The starting design was a 69-residue minibinder that sat against the C-terminal end of a bacterial CoA-binding domain-containing protein. All structures and binding outcomes here were computed, and none was measured.

Target: MIDKNFLYAIVGASNSKEKYGYKVFKDLLDAGYKVLPINPIEKEILGEKVFSTLSEVKEKIDVVVFVTQPVVTEKILEEVKKIGIKNVWLQPGAQSDAAIAFCKKNNIGCIYDACIMIQRKI

Starting binder: QTLSEYLSSSEFQKILSFAEKKGNYSEKEIKEIKKILRKILSYFKSPSSVEKFLEENPSLKEILKIFEN

Folding the sequences together gives this model.
């Protein structure tokens, strides 16, 4: 699930430097990954165009990284299924039993309760 | 299993013995080291907590540097 050729969409990306949505987006961007920020309000984060929803992205998204509260994760996973995105990464605190079960039911690859900023280094 | 319990495990002691070897790992040893490192790192939810742990465990810090992408 970690590949420099993958397009990552960061749901919950943020301009707030103290939030993990900022930290995750900046970490992947600085490390040379192809990343797009998803946020319903922001227009730009670190000089990158922000998309309001996953459906606005015209390119094929390989992985959705969730940096959201579980109820938001659960809601947006319906859009992941609708688009046909095959892989998600649920950052620590973004997961729920319902989100994990939804991924299993719909054959969506799911890593959960793990930090991509740590795991990408091995 | 808690981190404290894992640190007392034979698996953790094995990674320390690999660190003493300081290189020249076989393909089998490389696979085993990576598996153990991923297990150790899975206990941490933020990069800053990993940094703190590694400063307290310098031999582990050195082997992690060898295997970083």
């Amino acid at each position: 699930m970690i590949d420099k050729n993958f397009l990552y969409a960061i749901v919950g990306a943020s301009n707030s430097k103290e939030k993990y949505g900022y930290k995750v987006f900046k970490d992947l961007l600085d490390a040379g990954y192809k990343v797009l920020p998803i946020n319903p309000i922001e227009k730009e984060i670190l000089g990158e165009k922000v998309f309001s929803t996953l459906s606005e992205v015209k390119e094929k998204i390989d992985v959705v990284v969730f940096v959201t509260q579980p109820v938001v994760t659960e809601k947006i996973l319906e859009e992941v299924k609708k688009i046909g995105i095959k892989n998600v990464w649920l950052q620590p605190g973004a997961q729920s039993d319902a989100a994990i079960a939804f991924c299993k039911k719909n054959n969506i690859g799911c890593i959960y309760d793990a930090c991509i900023m740590i795991q990408r280094k091995i | 299993q808690t981190l404290s319990e894992y640190l007392s495990s034979s698996e953790f002691q094995k990674i320390l013995s690999f660190a003493e070897k300081k290189g020249n790992y076989s393909e089998k040893e490389i696979k085993e080291i990576k598996k153990i490192l991923r297990k150790i790192l899975s206990y941490f939810k933020s990069p800053s907590s990993v940094e703190k742990f590694l400063e307290e465990n310098p031999s582990l810090k050195e082997i992690l540097k060898i295997f970083e992408n």

The binder's L37, R38 and L41 (helix 3) and L64 (helix 5) gathered around the target's last residue, I122. L41, along with P47 and V50 (helix 4), covered target I118, and P47 also met M117. From a loop, K45 lay against target P92 and formed a salt bridge and a backbone hydrogen bond with D113. The binder's terminal N69 hydrogen-bonded to the target backbone from R120 to I122.

Every swap below is in the binder and was made on the incumbent, the best design up to that point.

The first variant combined R38F and V50W, at positions touching target I122 and I118 respectively. Against the starting design, predicted binding was weaker. No reliable pose emerged. Two aromatic side chains may have crowded the site, but neither can be blamed individually.

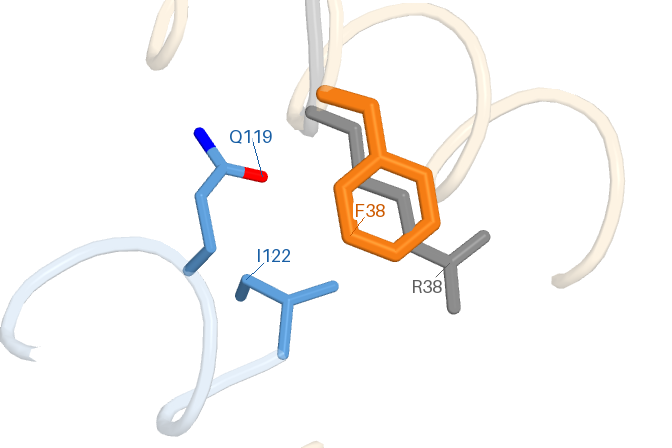
R38F near target Q119 and I122, with the variant laid onto the earlier pose; close-ups show old side chains in gray, new ones in orange and target residues in blue. Dashes in these pictures mark polar contacts in a single prediction; the discussion ignores those that don't recur across predictions.

S46M replaced a loop serine that grazed target Y20 and I118. With this swap, engagement was expected to be badly impaired, and the binder could not be placed confidently. A serine just ahead of a helix often caps it, so losing that support may have mattered in this background.

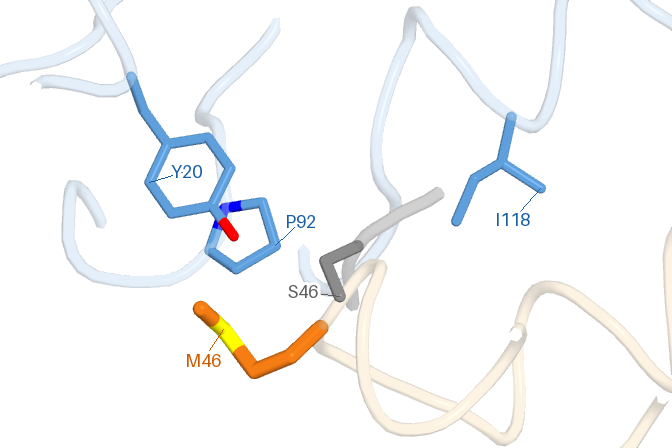
S46M with target Y20, P92 and I118.

S48E changed a helix 4 serine that had no consistent target contact. Introduced into the incumbent, it produced a predicted gain in binding. The glutamate formed a salt bridge with target K23, probably because it had both the reach and the charge that serine lacked. This variant became the incumbent.

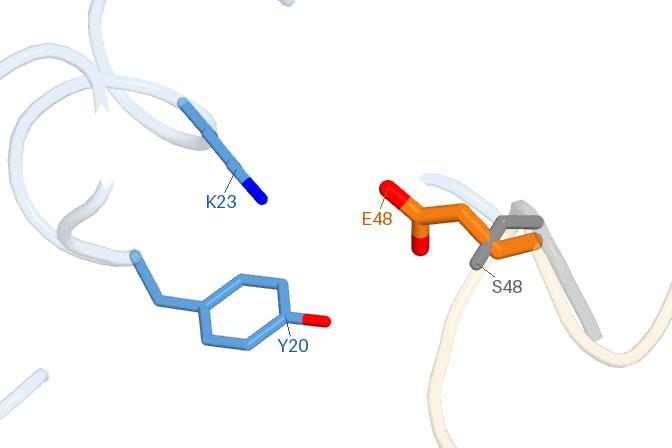
S48E with target Y20 and K23.

F44L shrank a loop residue that only brushed target I118. For this variant, the modelled interface bound far worse and had no dependable pose. So light a contact hardly explains the loss, though the ring may have supported the binder's own loop.

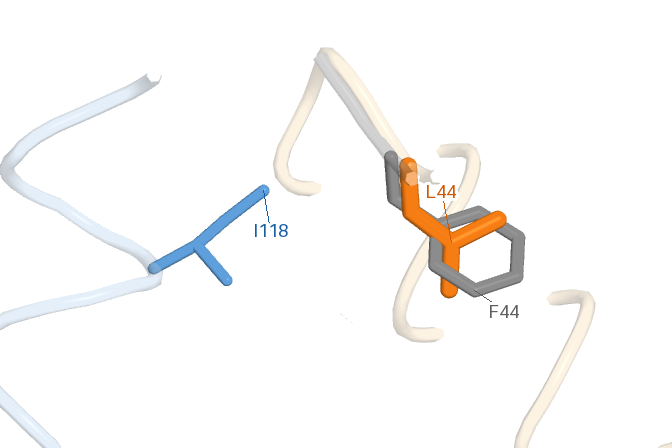
F44L near target I118, with the variant laid onto the earlier pose.

P47L and E48L together replaced the proline resting on target M117 and I118 and the glutamate paired with K23. Set against the incumbent, the variant was predicted to be far inferior. Its placement was uncertain. It gave up both a rigid ring and a charge, and either could have mattered.

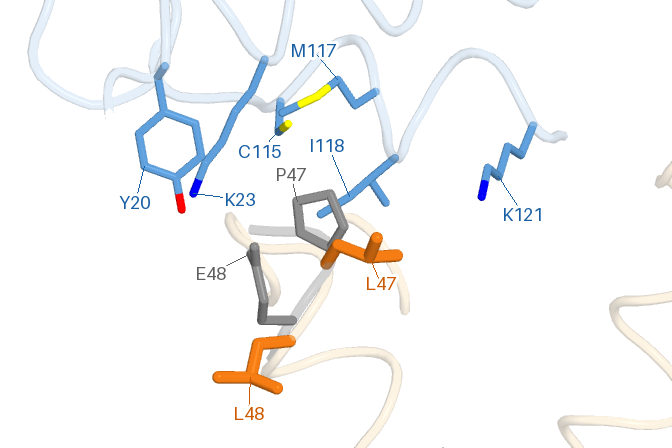
P47L and E48L near target Y20, K23, C115, M117, I118 and K121, with the variant laid onto the earlier pose.

E48M changed only the partner of target K23. Computed binding was much weaker than the incumbent's, with no trustworthy pose. Methionine has similar length but cannot form a salt bridge, which suggests that charge was what counted here.

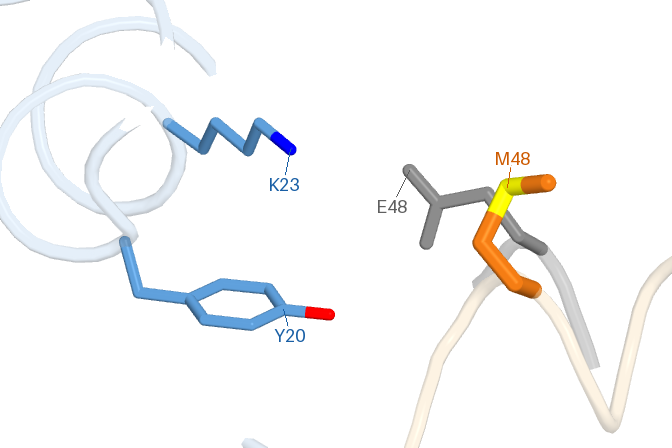
E48M with target Y20 and K23.

F67Y added a hydroxyl to a helix 5 ring at the fringe of target K121 and I122. With it, engagement looked likely to be severely impaired. The model settled on no clear arrangement. Perhaps the hydroxyl disturbed nonpolar packing within the binder, although the contacts do not show why.

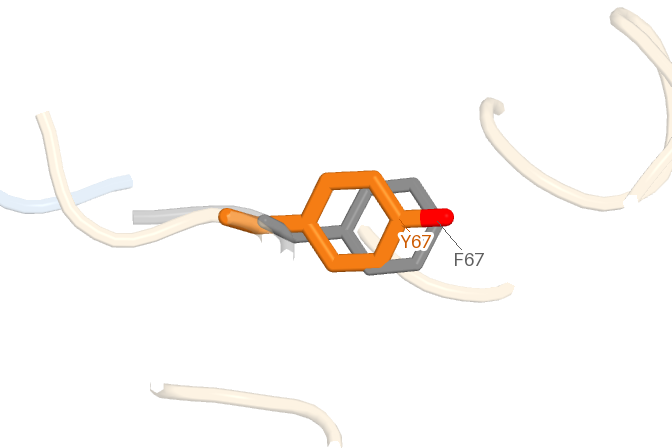
F67Y, with no target residue close enough to be drawn.

K34Y and L37F put rings at two helix 3 positions that, in this incumbent, only skimmed target I122. The pair produced a large predicted loss in binding and left the pose unresolved. Crowding around I122 is plausible, but the two swaps were not separated.

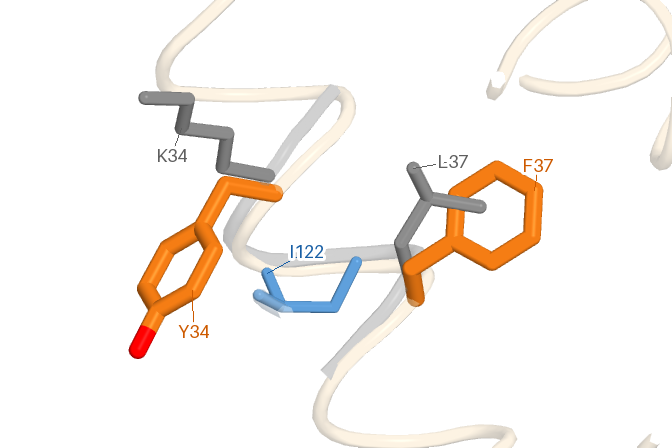
K34Y and L37F near target I122, with the variant laid onto the earlier pose.

L41K and K45S altered the leucine spanning target I118 and I122 and the lysine holding P92 and D113. In the model, this variant bound far worse, without a convincing pose. It put a charge against a hydrophobic patch and removed the partner of an aspartate, both potentially costly.

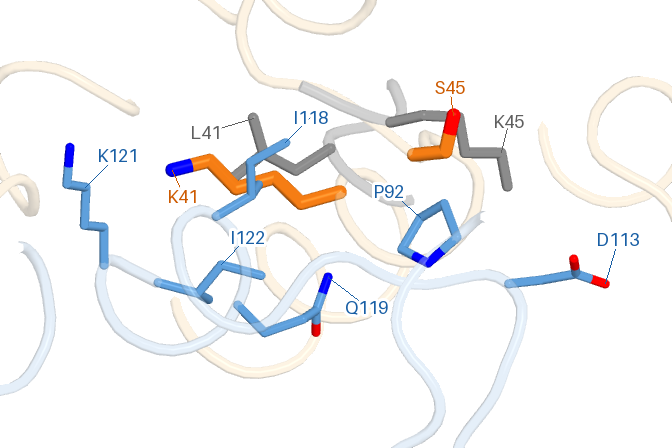
L41K and K45S with target P92, D113, I118, Q119, K121 and I122.

S46M returned alongside V50L, changing the serine near target Y20 and I118 and the valine on I118. Compared with the incumbent, predicted binding was superior, and both swaps were carried forward. M46 still only grazed Y20 and I118, while L50 kept I118 and reached K121.

That extra reach is a reasonable explanation, but V50L was never tested alone. S46M had fared badly in the starting design, so its effect may depend on neighbors such as E48 and L50.

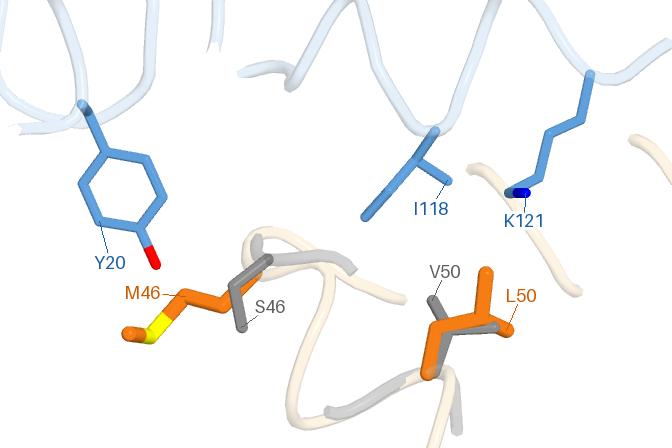
V50L and S46M with target Y20, I118 and K121.

L7K replaced a helix 1 leucine that had no regular contact with the target. Predicted binding was stronger than the incumbent's, so K7 was kept. The lysine made no lasting contact either, leaving the gain unexplained by the interface.

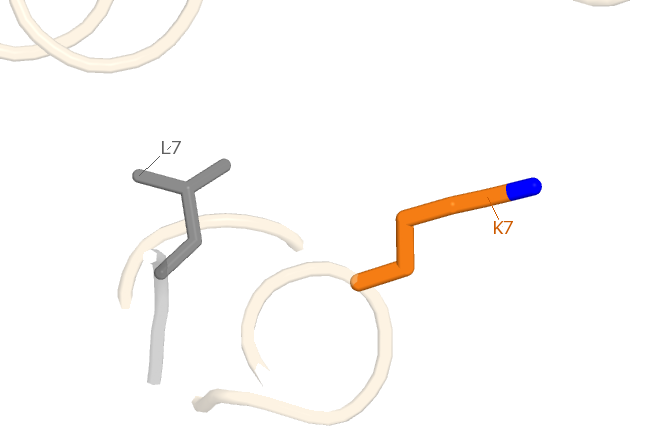
L7K, with the old binder laid onto the new pose and no target residue close enough to be drawn.

L50D put an acid in place of the leucine lying against target I118 and K121. Engagement was expected to be greatly impaired, and no firm pose was found. Despite the nearby lysine, this spot seemed to need nonpolar packing, and burying a carboxylate against isoleucine would be expensive.

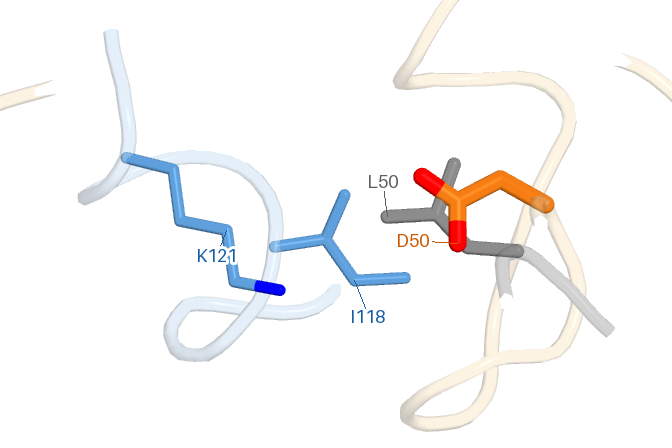
L50D with target I118 and K121.

L41V and F67A trimmed the leucine on target I118 and I122 and the ring bordering K121 and I122. Together they caused a steep drop in computed binding. V41 still met both isoleucines, but A67 had no stable contact.

Elsewhere, M46 settled onto target Y20, while packing was lost between binder L37 and target I122, K45 and D113, and P47 and I118. Removing bulk may have shifted the whole interface, though neither swap's share is known.

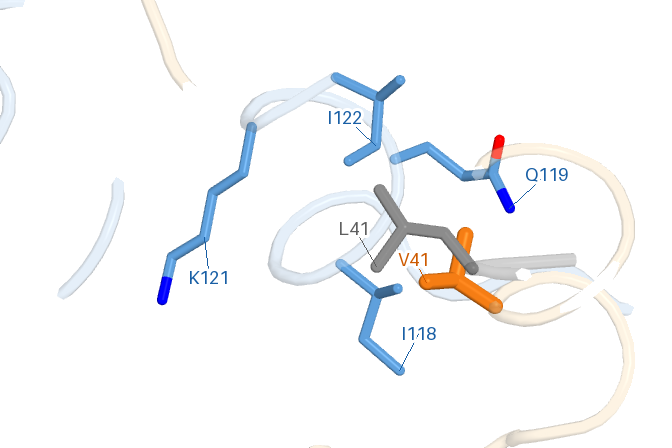
L41V with target I118, Q119, K121 and I122.

P47F enlarged the proline, which by then nestled against target C115, M117 and I118. This variant was predicted to bind much worse. F47 kept M117 and reached K121 but lost C115 and I118, and M46 replaced K45 against target P92. The larger ring apparently could not sit where proline had.

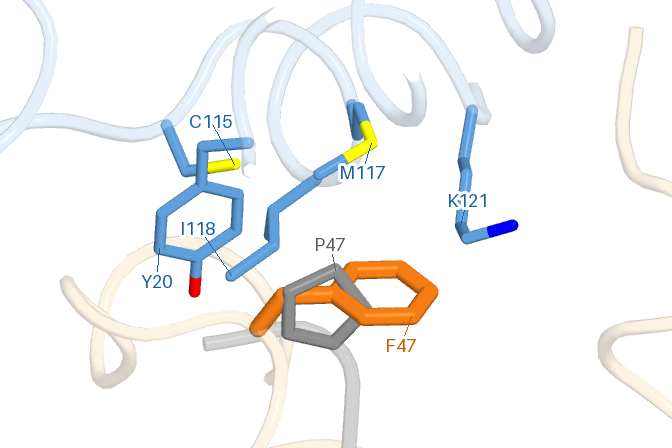
P47F with target Y20, C115, M117, I118 and K121.

L37F was paired with E68L, changing a leucine on target I122 and a loop glutamate that lay along K121 and formed a salt bridge with it. Next to the incumbent, modelled binding was far inferior, and the pose was uncertain. Added bulk, lost charge or both could have been responsible.

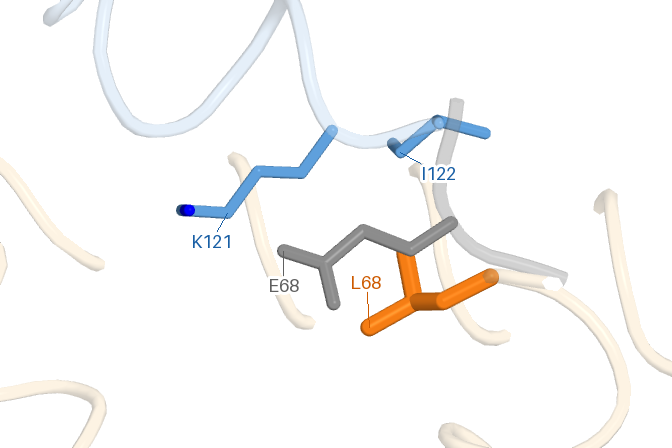
E68L with target K121 and I122.

E68Y changed that partner of target K121 on its own. Predicted binding was weaker than the incumbent's. The tyrosine still lay against K121, but the salt bridge was gone, suggesting that packing alone could not replace the charge pair.

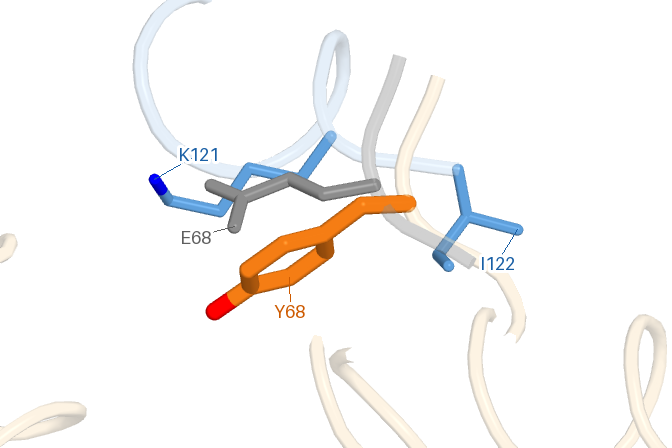
E68Y with target K121 and I122.

F44Y and F67Y added hydroxyls to the rings lightly touching target I118 (F44) and K121 and I122 (F67). Engagement was expected to suffer heavily, and no reliable placement emerged. This matched the earlier result for F67Y alone, so it said little about F44Y.

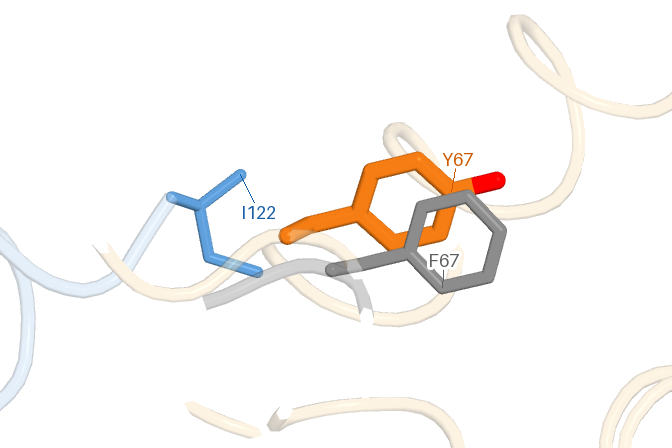
F67Y with target I122.

P47W put tryptophan in place of the proline on target C115, M117 and I118. It produced a large predicted loss in binding. W47 touched M117, I118 and K121 but not C115.

M46 again replaced K45 against target P92, binder K34 lost target I122, and E48 lost a hydrogen bond to target Y20. As with phenylalanine, a bulky ring here seemed to displace neighboring contacts.

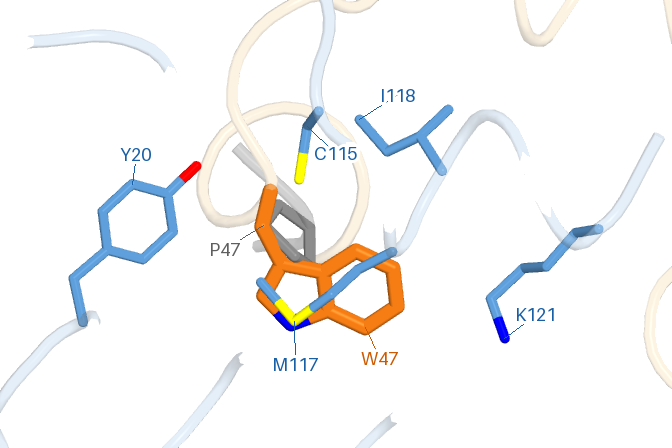
P47W with target Y20, C115, M117, I118 and K121.

The best design overall carried L7K, S46M, S48E and V50L. It was predicted to bind far better than the start, with a confidently modelled interface.

Final binder: QTLSEYKSSSEFQKILSFAEKKGNYSEKEIKEIKKILRKILSYFKMPESLEKFLEENPSLKEILKIFEN

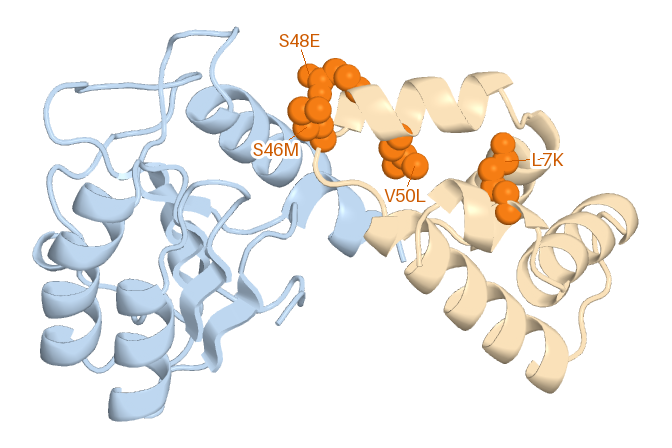
The final complex, with the target in pale blue, the binder in pale orange and side chains that differ from the start as orange spheres.

For this target, the predictions favored moderately sized, nonpolar packing around its I118 and I122. Binder L41 spanned both, L50 covered I118 and K121, and L37, L64, K34 and R38 surrounded I122. A compact proline at binder position 47 suited the surface formed by target C115, M117 and I118.

Around that patch, the favored design matched charges: binder E48 with target K23 (plus a hydrogen bond to Y20), E68 with K121, and K45 with D113. Single swaps supported the two glutamates, whereas K45 was only changed as part of a pair. Binder N69 held the target's terminal backbone.

The predictions argued against large rings at binder position 47, an acid at 50, and uncharged replacements at 48 or 68. Variants with new aromatics in helix 3 also scored poorly, though always with a second swap. They also favored leaving F44 and F67 as phenylalanines, however little those two touched the target.